The target was a DUF3558 domain-containing protein from Streptomyces: MRTRTITAAVTGATLLLALVACDPAAEPTTESKPSAPSSSQPAGLTAKKAAAGLADATGVKTLGDPQDNTAGCSQEAAGEKPHANDCSQLITTDTVSIYEFETPKVAAHWVKQMGKQQDWRQVDRFALAFGARDQALTSDERRDELTRALEALVAKE

The starting binder was a nanobody (VHH), numbered sequentially along its chain: QVQLQESGGGLVQPGGSLRLSCAASGFSLFDYAMSWVRQAPGEGREWVSSINFMGGRKYYADSVKGRFTIARDNVKNTLYLLMDSLKSDDTAVYYCARLLGKNDFRSWGQGTQVTVSS

Folding the sequences together gives this model.
């Protein structure tokens, strides 16, 4: 594979000069948070945790090459001003894309918009998207299985 | 394996139109912010257009606004650049690229030549 990596300007990327001003979105980062004992209120489910949990629940090691592509659906993660309909996280895998939104209402908005042309399925604040995957890669039966598994993960958290 | 393949370039007269395609494989094009970038002979690469977040936001360089349209085809996993009212200044090799993070362009195709000449 010939992959050329260069830095180029993006529409709206001219806001790079505005980033010199103190950006209120620059929050302090807390690394390594000690895990509470598992008997208490654990941290909420994220798209990253869902990717791991779906793999386990469907009997496979991984859903295939998981990558964090949040910049594809979050203006803030792409270096732009935050937007009300930004995703919170996107984990892209060979099998499915797992979108996490801040609320079920934002998820419902996008599932309605994208469902006109692609197989998008809402589970609470998440959406499973199967665009660009054919039946050999992710069959209808497997899509149902992944959806039910995510429903179960959300119900437990 | 991630691949991007541009096509649709060619020789056109001033005022003509072209439709460039960028076929993506190995990833869901829809999950990424995508861009068109061009490079004229002897010049650096110039950003042309971007499409962000599920195709909802489209951005254009001033030099192409009103003449070029970026689009996606969700079923074919293909990015397009519809070019109208072409001028000699549009002569360049056109590349598609995906954006990973802020100003971090990754994965380029081999490019497609557009030549606007009488």
């Amino acid at each position: 594979m010939r992959t050329r990596t260069i830095t180029a300007a993006v529409t709206g990327a001219t806001l790079l000069l505005a980033l010199v001003a103190c950006d209120p979105a620059a929050e302090p980062t807390t690394e390594s948070k000690p895990s509470a004992p598992s008997s208490s209120q654990p941290a909420g489910l994220t798209a990253k945790k869902a990717a791991a949990g779906l793999a386990d629940a469907t009997g496979v090691k991984t859903l295939g090459d998981p990558q964090d592509n949040t910049a594809g659906c979050s203006q803030e993660a792409a270096g732009e001003k935050p937007h009300a309909n930004d995703c919170s996280q996107l984990i892209t895998t060979d099998t499915v894309s797992i979108y996490e939104f801040e609320t079920p209402k934002v998820a419902a908005h996008w599932v309605k918009q994208m469902g006109k042309q692609q197989d998008w399925r809402q589970v609470d604040r998440f959406a499973l998207a199967f665009g660009a995957r054919d039946q050999a890669l992710t069959s209808d039966e497997r899509r149902d299985e992944l959806t039910r598994a995510l429903e179960a993960l959300v119900a437990k958290e | 394996q991630v691949q991007l393949q541009e096509s649709g370039g060619g020789l056109v007269q001033p005022g003509g139109s072209l439709r460039l395609s960028c076929a993506a494989s190995g990833f869901s094009l829809f999950d990424y912010a995508m861009s068109w970038v061009r490079q004229a002979p002897g010049e650096g690469r110039e950003w042309v257009s971007s499409i962000n977040f599920m195709g909802g936001r489209k951005y254009y360089a001033d030099s192409v606004k009103g003449r070029f349209t970026i689009a996606r085809d969700n079923v074919k996993n293909t990015l397009y650049l519809l070019m109208d009212s072409l001028k000699s200044d549009d002569t360049a090799v056109y590349y598609c690229a995906r954006l990973l993070g802020k100003n971090d362009f990754r994965s380029w195709g081999q490019g497609t030549q557009v030549t606007v000449s009488s």

All structures and outcomes below come from computational prediction of the interface, and none was confirmed by experiment.

Round 1 tested R57H in the binder's CDR2, where the arginine lay against target Q75 and hydrogen-bonded to it. The predicted effect was negative, and the starting sequence remained the working design. The variant could not be placed reliably, so its contacts were unknown. Histidine may have lacked the reach to make the same hydrogen bond.

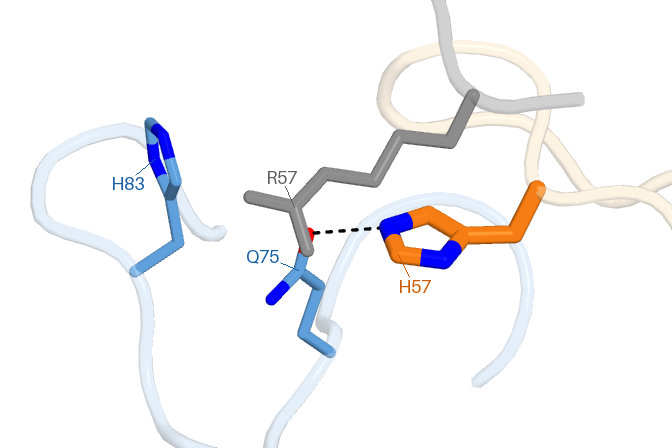
R57H near target Q75 and H83, with the old side chain in gray, the new one in orange and target residues in blue. Throughout, dashed lines are the polar contacts of just the one model drawn; the text follows the consensus of the predictions, so the two can differ.

Round 2 combined three CDR2 swaps, N52L/F53G/M54L. N52 grazed target A71 and G72, while F53 rested on target G72 and C73 and shared a backbone hydrogen bond with G72. M54 occupied a largely aromatic pocket formed by target C73, Y99, F101, W110 and W120. The modelled interface improved greatly, and this became the working design. In a shifted pose, L52 met target Q75, G53 kept the backbone bond, and L54 filled the same pocket while adding its own backbone bond to target G72. Binder G55 and Y59 gained contacts with target E27 and E80, respectively, and binder F30 left target W120. A flexible glycine beside a hydrophobic leucine may have seated the loop better, although no swap was tested alone.

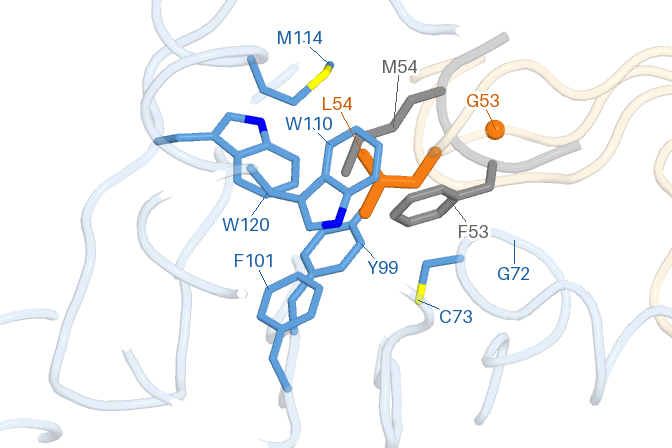
M54L and F53G among target G72, C73, Y99, F101, W110 and W120.

Round 3 introduced G53T/G101V/K102I. G53 made its backbone bond to target G72, and in CDR3, G101 brushed target A71 and K102 brushed target A78 and G79. By the model, the variant was far less likely to bind, and it was dropped. No dependable pose emerged. Replacing two glycines with β-branched residues may have restricted the shapes the loops could adopt.

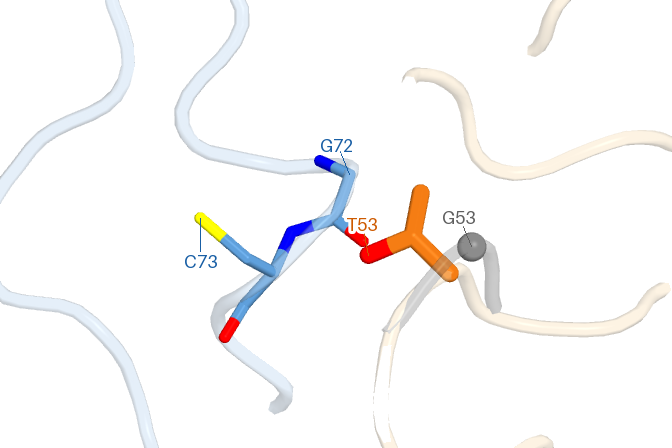
G53T beside target G72 and C73, overlaid on the earlier pose.

In round 4 the swaps were D31G/L52D/G55L. D31, in CDR1, hydrogen-bonded to target S97 and Y99, formed a salt bridge with target R133 and bonded through its backbone to target N69. L52 touched target Q75, and G55 shared a backbone bond with target E27. The set was predicted to weaken binding sharply and was not kept. Its placement was uncertain, but glycine could not have supplied the aspartate's side-chain bonds, a plausible part of the cost.

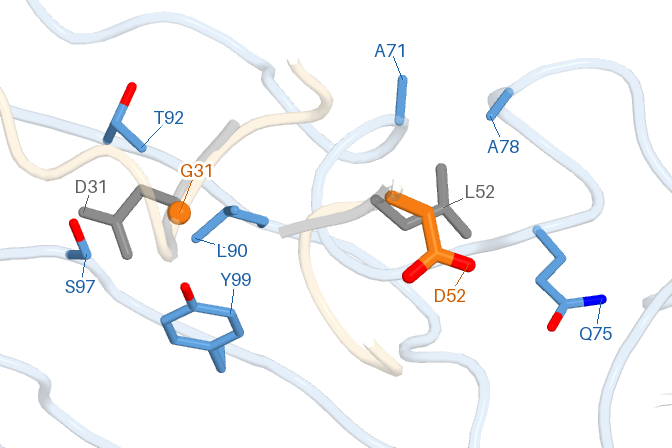
D31G and L52D on the earlier pose, with target Q75, T92, S97 and Y99.

Round 5 tried G55W alone, at the glycine bonded to the backbone of target E27. The modelled interface was essentially no better or worse, so the glycine stayed. W55 hydrogen-bonded to the backbone of target C73 and lay against target C73, Q75, H83, N85 and W110. The pose moved, however, separating binder G53 from its bond to target G72 and binder Y59 from target E80. The gains and losses apparently cancelled.

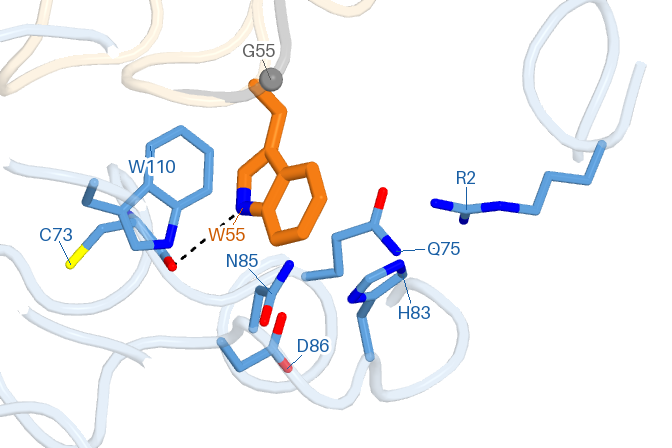
G55W with target C73, Q75, H83, N85 and W110.

Round 6 changed all three loops with Y32R/G55I/G101H. Y32 rested on target N69, G55 held its bond to target E27, and G101 just reached target A71. The predicted effect was strongly negative, leaving the working design unchanged. Without a trustworthy pose, the contacts could not explain the result or assign it to one swap.

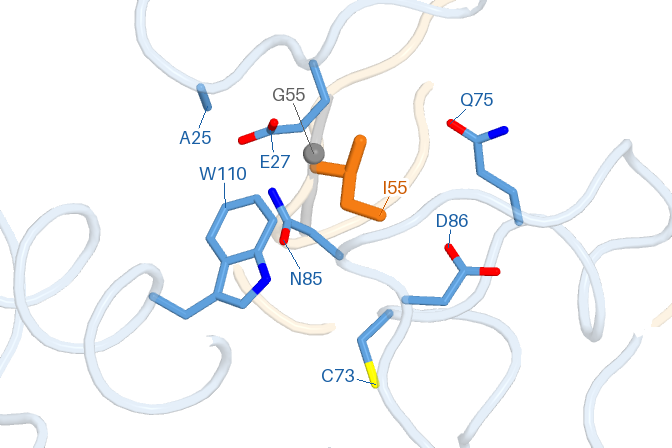
G55I on the earlier pose, near target A25, E27, C73 and W110.

Round 7 made the single CDR3 swap L99Q, at a leucine in only marginal contact with target N69. The variant was expected to be a stronger binder and was carried forward. Q99 hydrogen-bonded to the backbone of target A78. Elsewhere, binder L52 reached target G72, and binder R57 and Y59 both bonded to target Q75. The amide probably helped by giving an underused position a polar contact that leucine could not make.

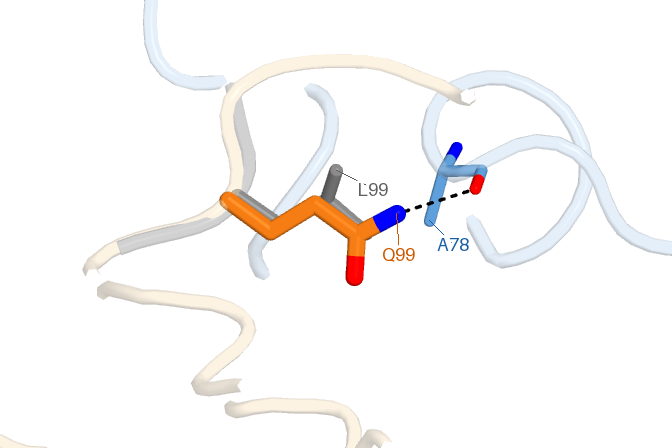
Binder L99Q beside target A78.

Round 8 examined L52V/L54V/Q99T. L52 lay against target G72 and Q75, L54 filled the aromatic pocket, and Q99 held the bond to target A78. The modelled interface deteriorated, and the swaps were discarded. In the altered pose, V52 and T99 scarcely reached the target, while V54 kept target Y99, W110 and W120 but lost C73, F101 and the bond to G72. The shorter, β-branched side chains seemed unable to span the same distances.

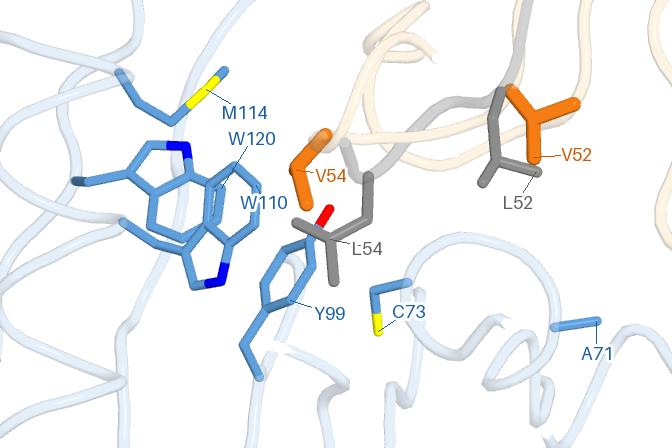
L54V and L52V with target A71, C73, Y99, W110 and W120.

Round 9 brought in F30Y/D31S/Q99Y. F30 contacted target P24, A25, M114 and Q118 and bonded through its backbone to target Y99. D31 held its polar network and touched target T92, and Q99 bonded to target A78. Binding was predicted to weaken greatly, so none was retained. Y30 kept only target M114 and the backbone bond, and S31 kept target N69 and S97 but lost T92, Y99 and R133. The binder's new Y99 leaned on target A78 without a hydrogen bond. Losing the carboxylate probably mattered, although all three sites gave up interactions.

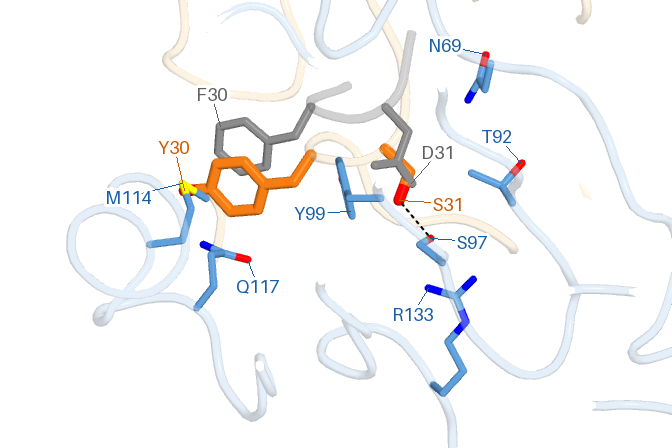
F30Y and D31S near target N69, S97, Y99, M114 and R133.

Round 10 altered CDR1 with F30W/D31Y/A33I. F30 and D31 had the contacts just described, and A33 skimmed target A71 and G72. This variant was expected to be a much weaker binder and was set aside. W30 touched target M114 and Q118, and I33 met target A71. Y31 left the aspartate's partners, bonding to target Q118 and lying along target A129, G131 and A132. The binder shifted, breaking the bonds from its Y59 and Q99 to target Q75 and A78. The added bulk may have displaced it.

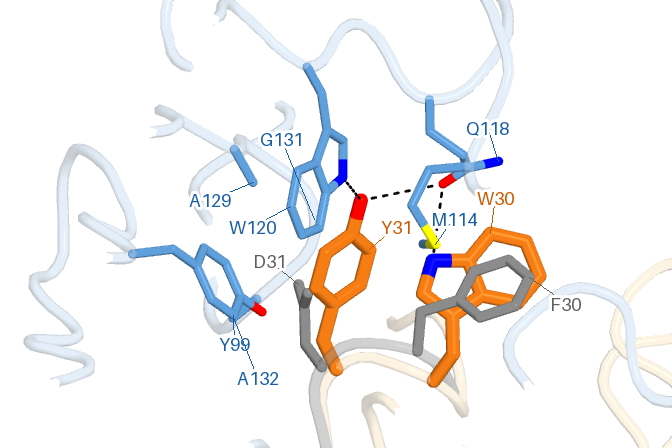
D31Y and F30W with target M114, Q118, A129, G131 and A132.

Round 11 applied G55H/R57T/Y59K to CDR2. G55 shared backbone bonds with target A25 and E27, R57 and Y59 bonded to target Q75, and Y59 also touched target E80. The predicted effect was roughly neutral, and the working design stood. H55 bonded to target D86 and the C73 backbone, covering much the same surface as W55 had. T57 bonded to target Q75, and K59 formed a salt bridge with target E80. These gains were probably offset as the pose shifted, costing binder L52 its contacts and G53 its bond to target G72.

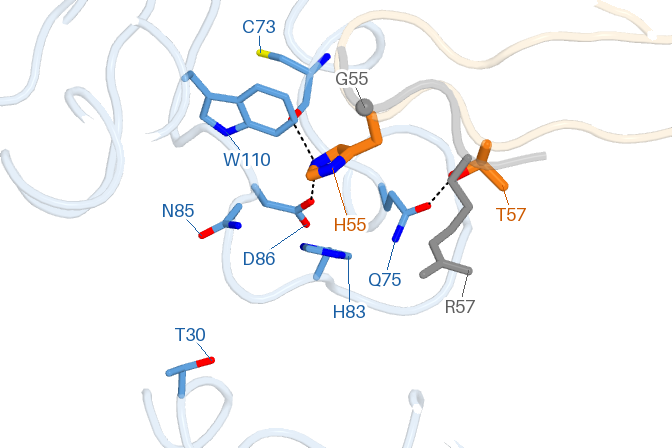
G55H and R57T among target C73, Q75, H83, N85, D86 and W110.

Round 12 tested S28T, at a CDR1 serine in faint contact with target A132. The model rated the variant less likely to bind, and serine was retained. T28 sat more firmly against target A132, and the pose shifted. That local gain did not explain the outcome, though the extra methyl group may have nudged the loop.

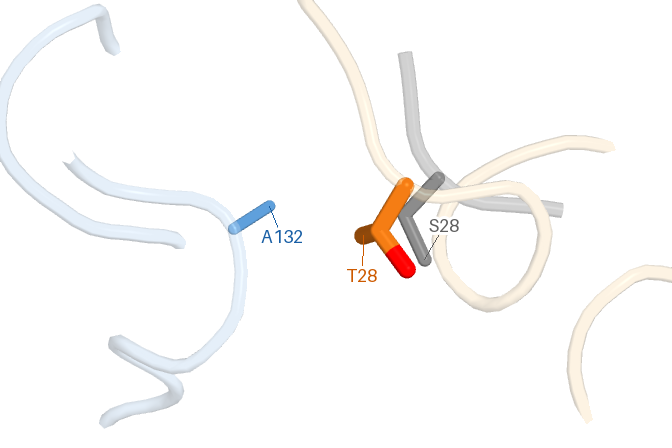
S28T next to target A132.

Round 13 comprised D31N/R57H/L100I. D31 engaged target N69, T92, S97, Y99 and R133, R57 bonded to target Q75, and L100 rested on target N69. The modelled interface deteriorated markedly, and the set was dropped. N31 kept only a bond to target Y99, H57 touched target Q75 and H83 without bonding, and I100 made little contact. Asparagine is close to aspartate in shape, which suggested that the charge mattered, but R57H had already been unfavorable alone.

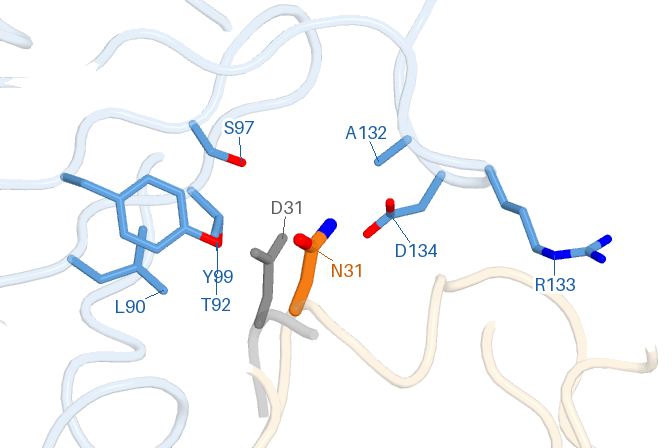
D31N with target T92, S97, Y99 and R133.

In round 14, D31L/L54Y/G55Y replaced the aspartate paired with target R133, the leucine in the aromatic pocket and the glycine bonded to target A25 and E27. The predicted effect was very negative, and nothing was carried forward. The model could not settle on a pose. Leucine could not reproduce the aspartate's side-chain bonds, and tyrosine may have been too large or polar for the pocket.

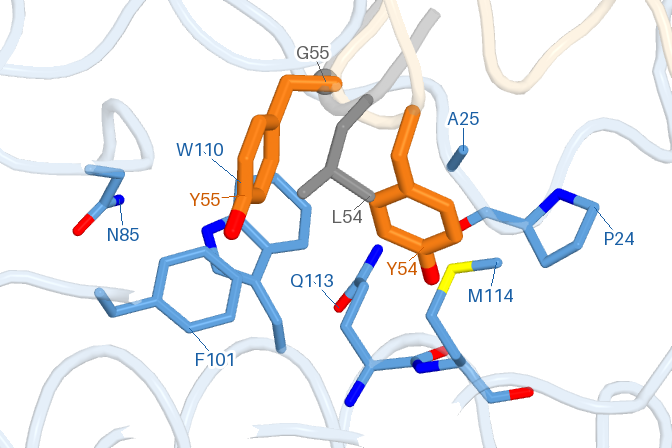
L54Y and G55Y on the earlier pose, near target A25, F101, W110 and M114.

Round 15 tried L54Y/L100F/G101N. L54 sat in the pocket, L100 touched target N69, and G101 grazed target A71, A77 and A78. By the model, binding became far less likely, so the working design was kept. The variant had no reliable placement. Sharing L54Y with the previous round, it was consistent with a size limit in the pocket, though the CDR3 swaps could also have been responsible.

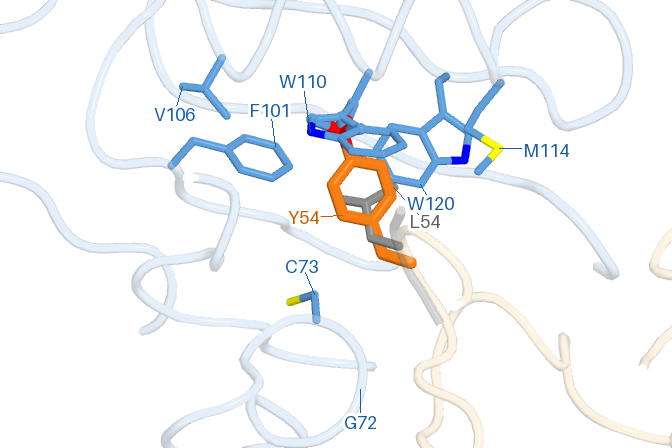
L54Y among target G72, C73, F101, W110 and W120.

Round 16 tested S28V, at the serine that brushed target A132. The swap was predicted to weaken binding and was not adopted. V28 pressed against target A132 and the pose moved. Binder Y32 gained a bond to target Q67, but F30 lost target P24 and its bond to target Y99, and D31 left target T92. As with threonine, a β-branched residue here seemed to disturb the seating of CDR1.

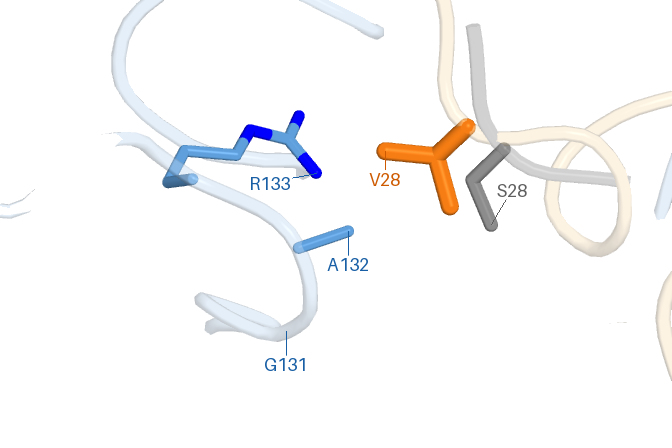
S28V beside target G131, A132 and R133.

Round 17 combined A33I/L52H/Y59R. A33 skimmed target A71 and G72, L52 lay against target G72 and Q75, and Y59 bonded to target Q75 and touched target E80. The modelled interface improved, and the variant became the working design. I33 rested on target A71, H52 met target E80, and R59 formed a salt bridge with that glutamate. The pose shifted, and binder N74, Q99 and K102 lost interactions with target D23, A78 and G79, respectively. Charge pairing and closer hydrophobic contact probably outweighed those losses, although the three contributions could not be separated.

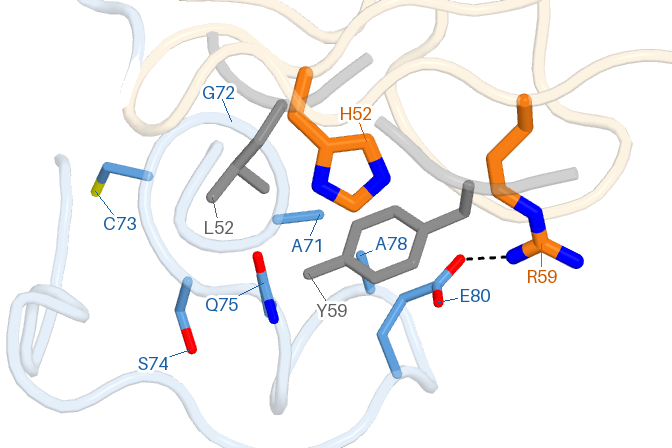
L52H and Y59R with target A71, G72, Q75 and E80.

The best design overall carried A33I/N52H/F53G/M54L/Y59R/L99Q, had a confidently modelled interface and was expected to be a much stronger binder than the start: QVQLQESGGGLVQPGGSLRLSCAASGFSLFDYIMSWVRQAPGEGREWVSSIHGLGGRKRYADSVKGRFTIARDNVKNTLYLLMDSLKSDDTAVYYCARQLGKNDFRSWGQGTQVTVSS

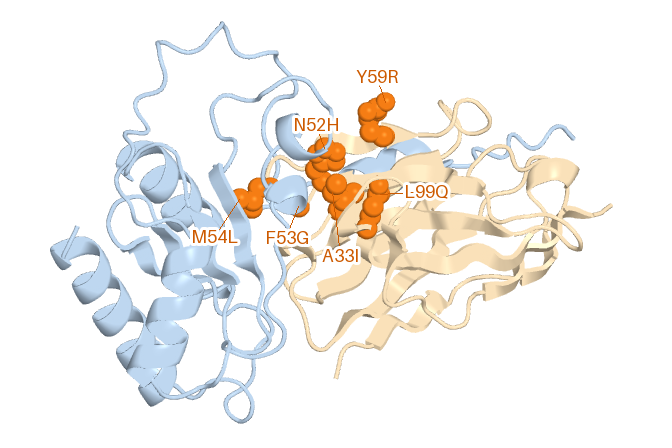
The whole final complex, with the target in pale blue, the binder in pale orange and side chains that differ from the start as orange spheres.

The predictions favored a binder that held this target mainly through CDR1 and CDR2. In CDR1 they favored phenylalanine at 30 against target P24, A25, M114 and Q118, and aspartate at 31 to engage target S97, Y99 and R133, with Y32 and I33 covering target N69 and A71. In CDR2 they favored leucine at 54 in the aromatic pocket, flanked by glycines whose backbones bonded to target G72, A25 and E27, along with histidine at 52 and arginine at 59 facing target E80. Glutamine at binder position 99 helped on its own, though its hydrogen bond did not persist. The framework added a salt bridge from binder R72 to target D23.

The predictions argued against β-branched residues at binder position 28 and histidine at 57. Every variant that replaced D31, enlarged F30 or exchanged L54 for valine or tyrosine also fared worse, although those swaps always came with others. Tryptophan or histidine at 55 could be accommodated without net predicted gain, suggesting that extra contacts were worth little when they displaced the loop's backbone bonds.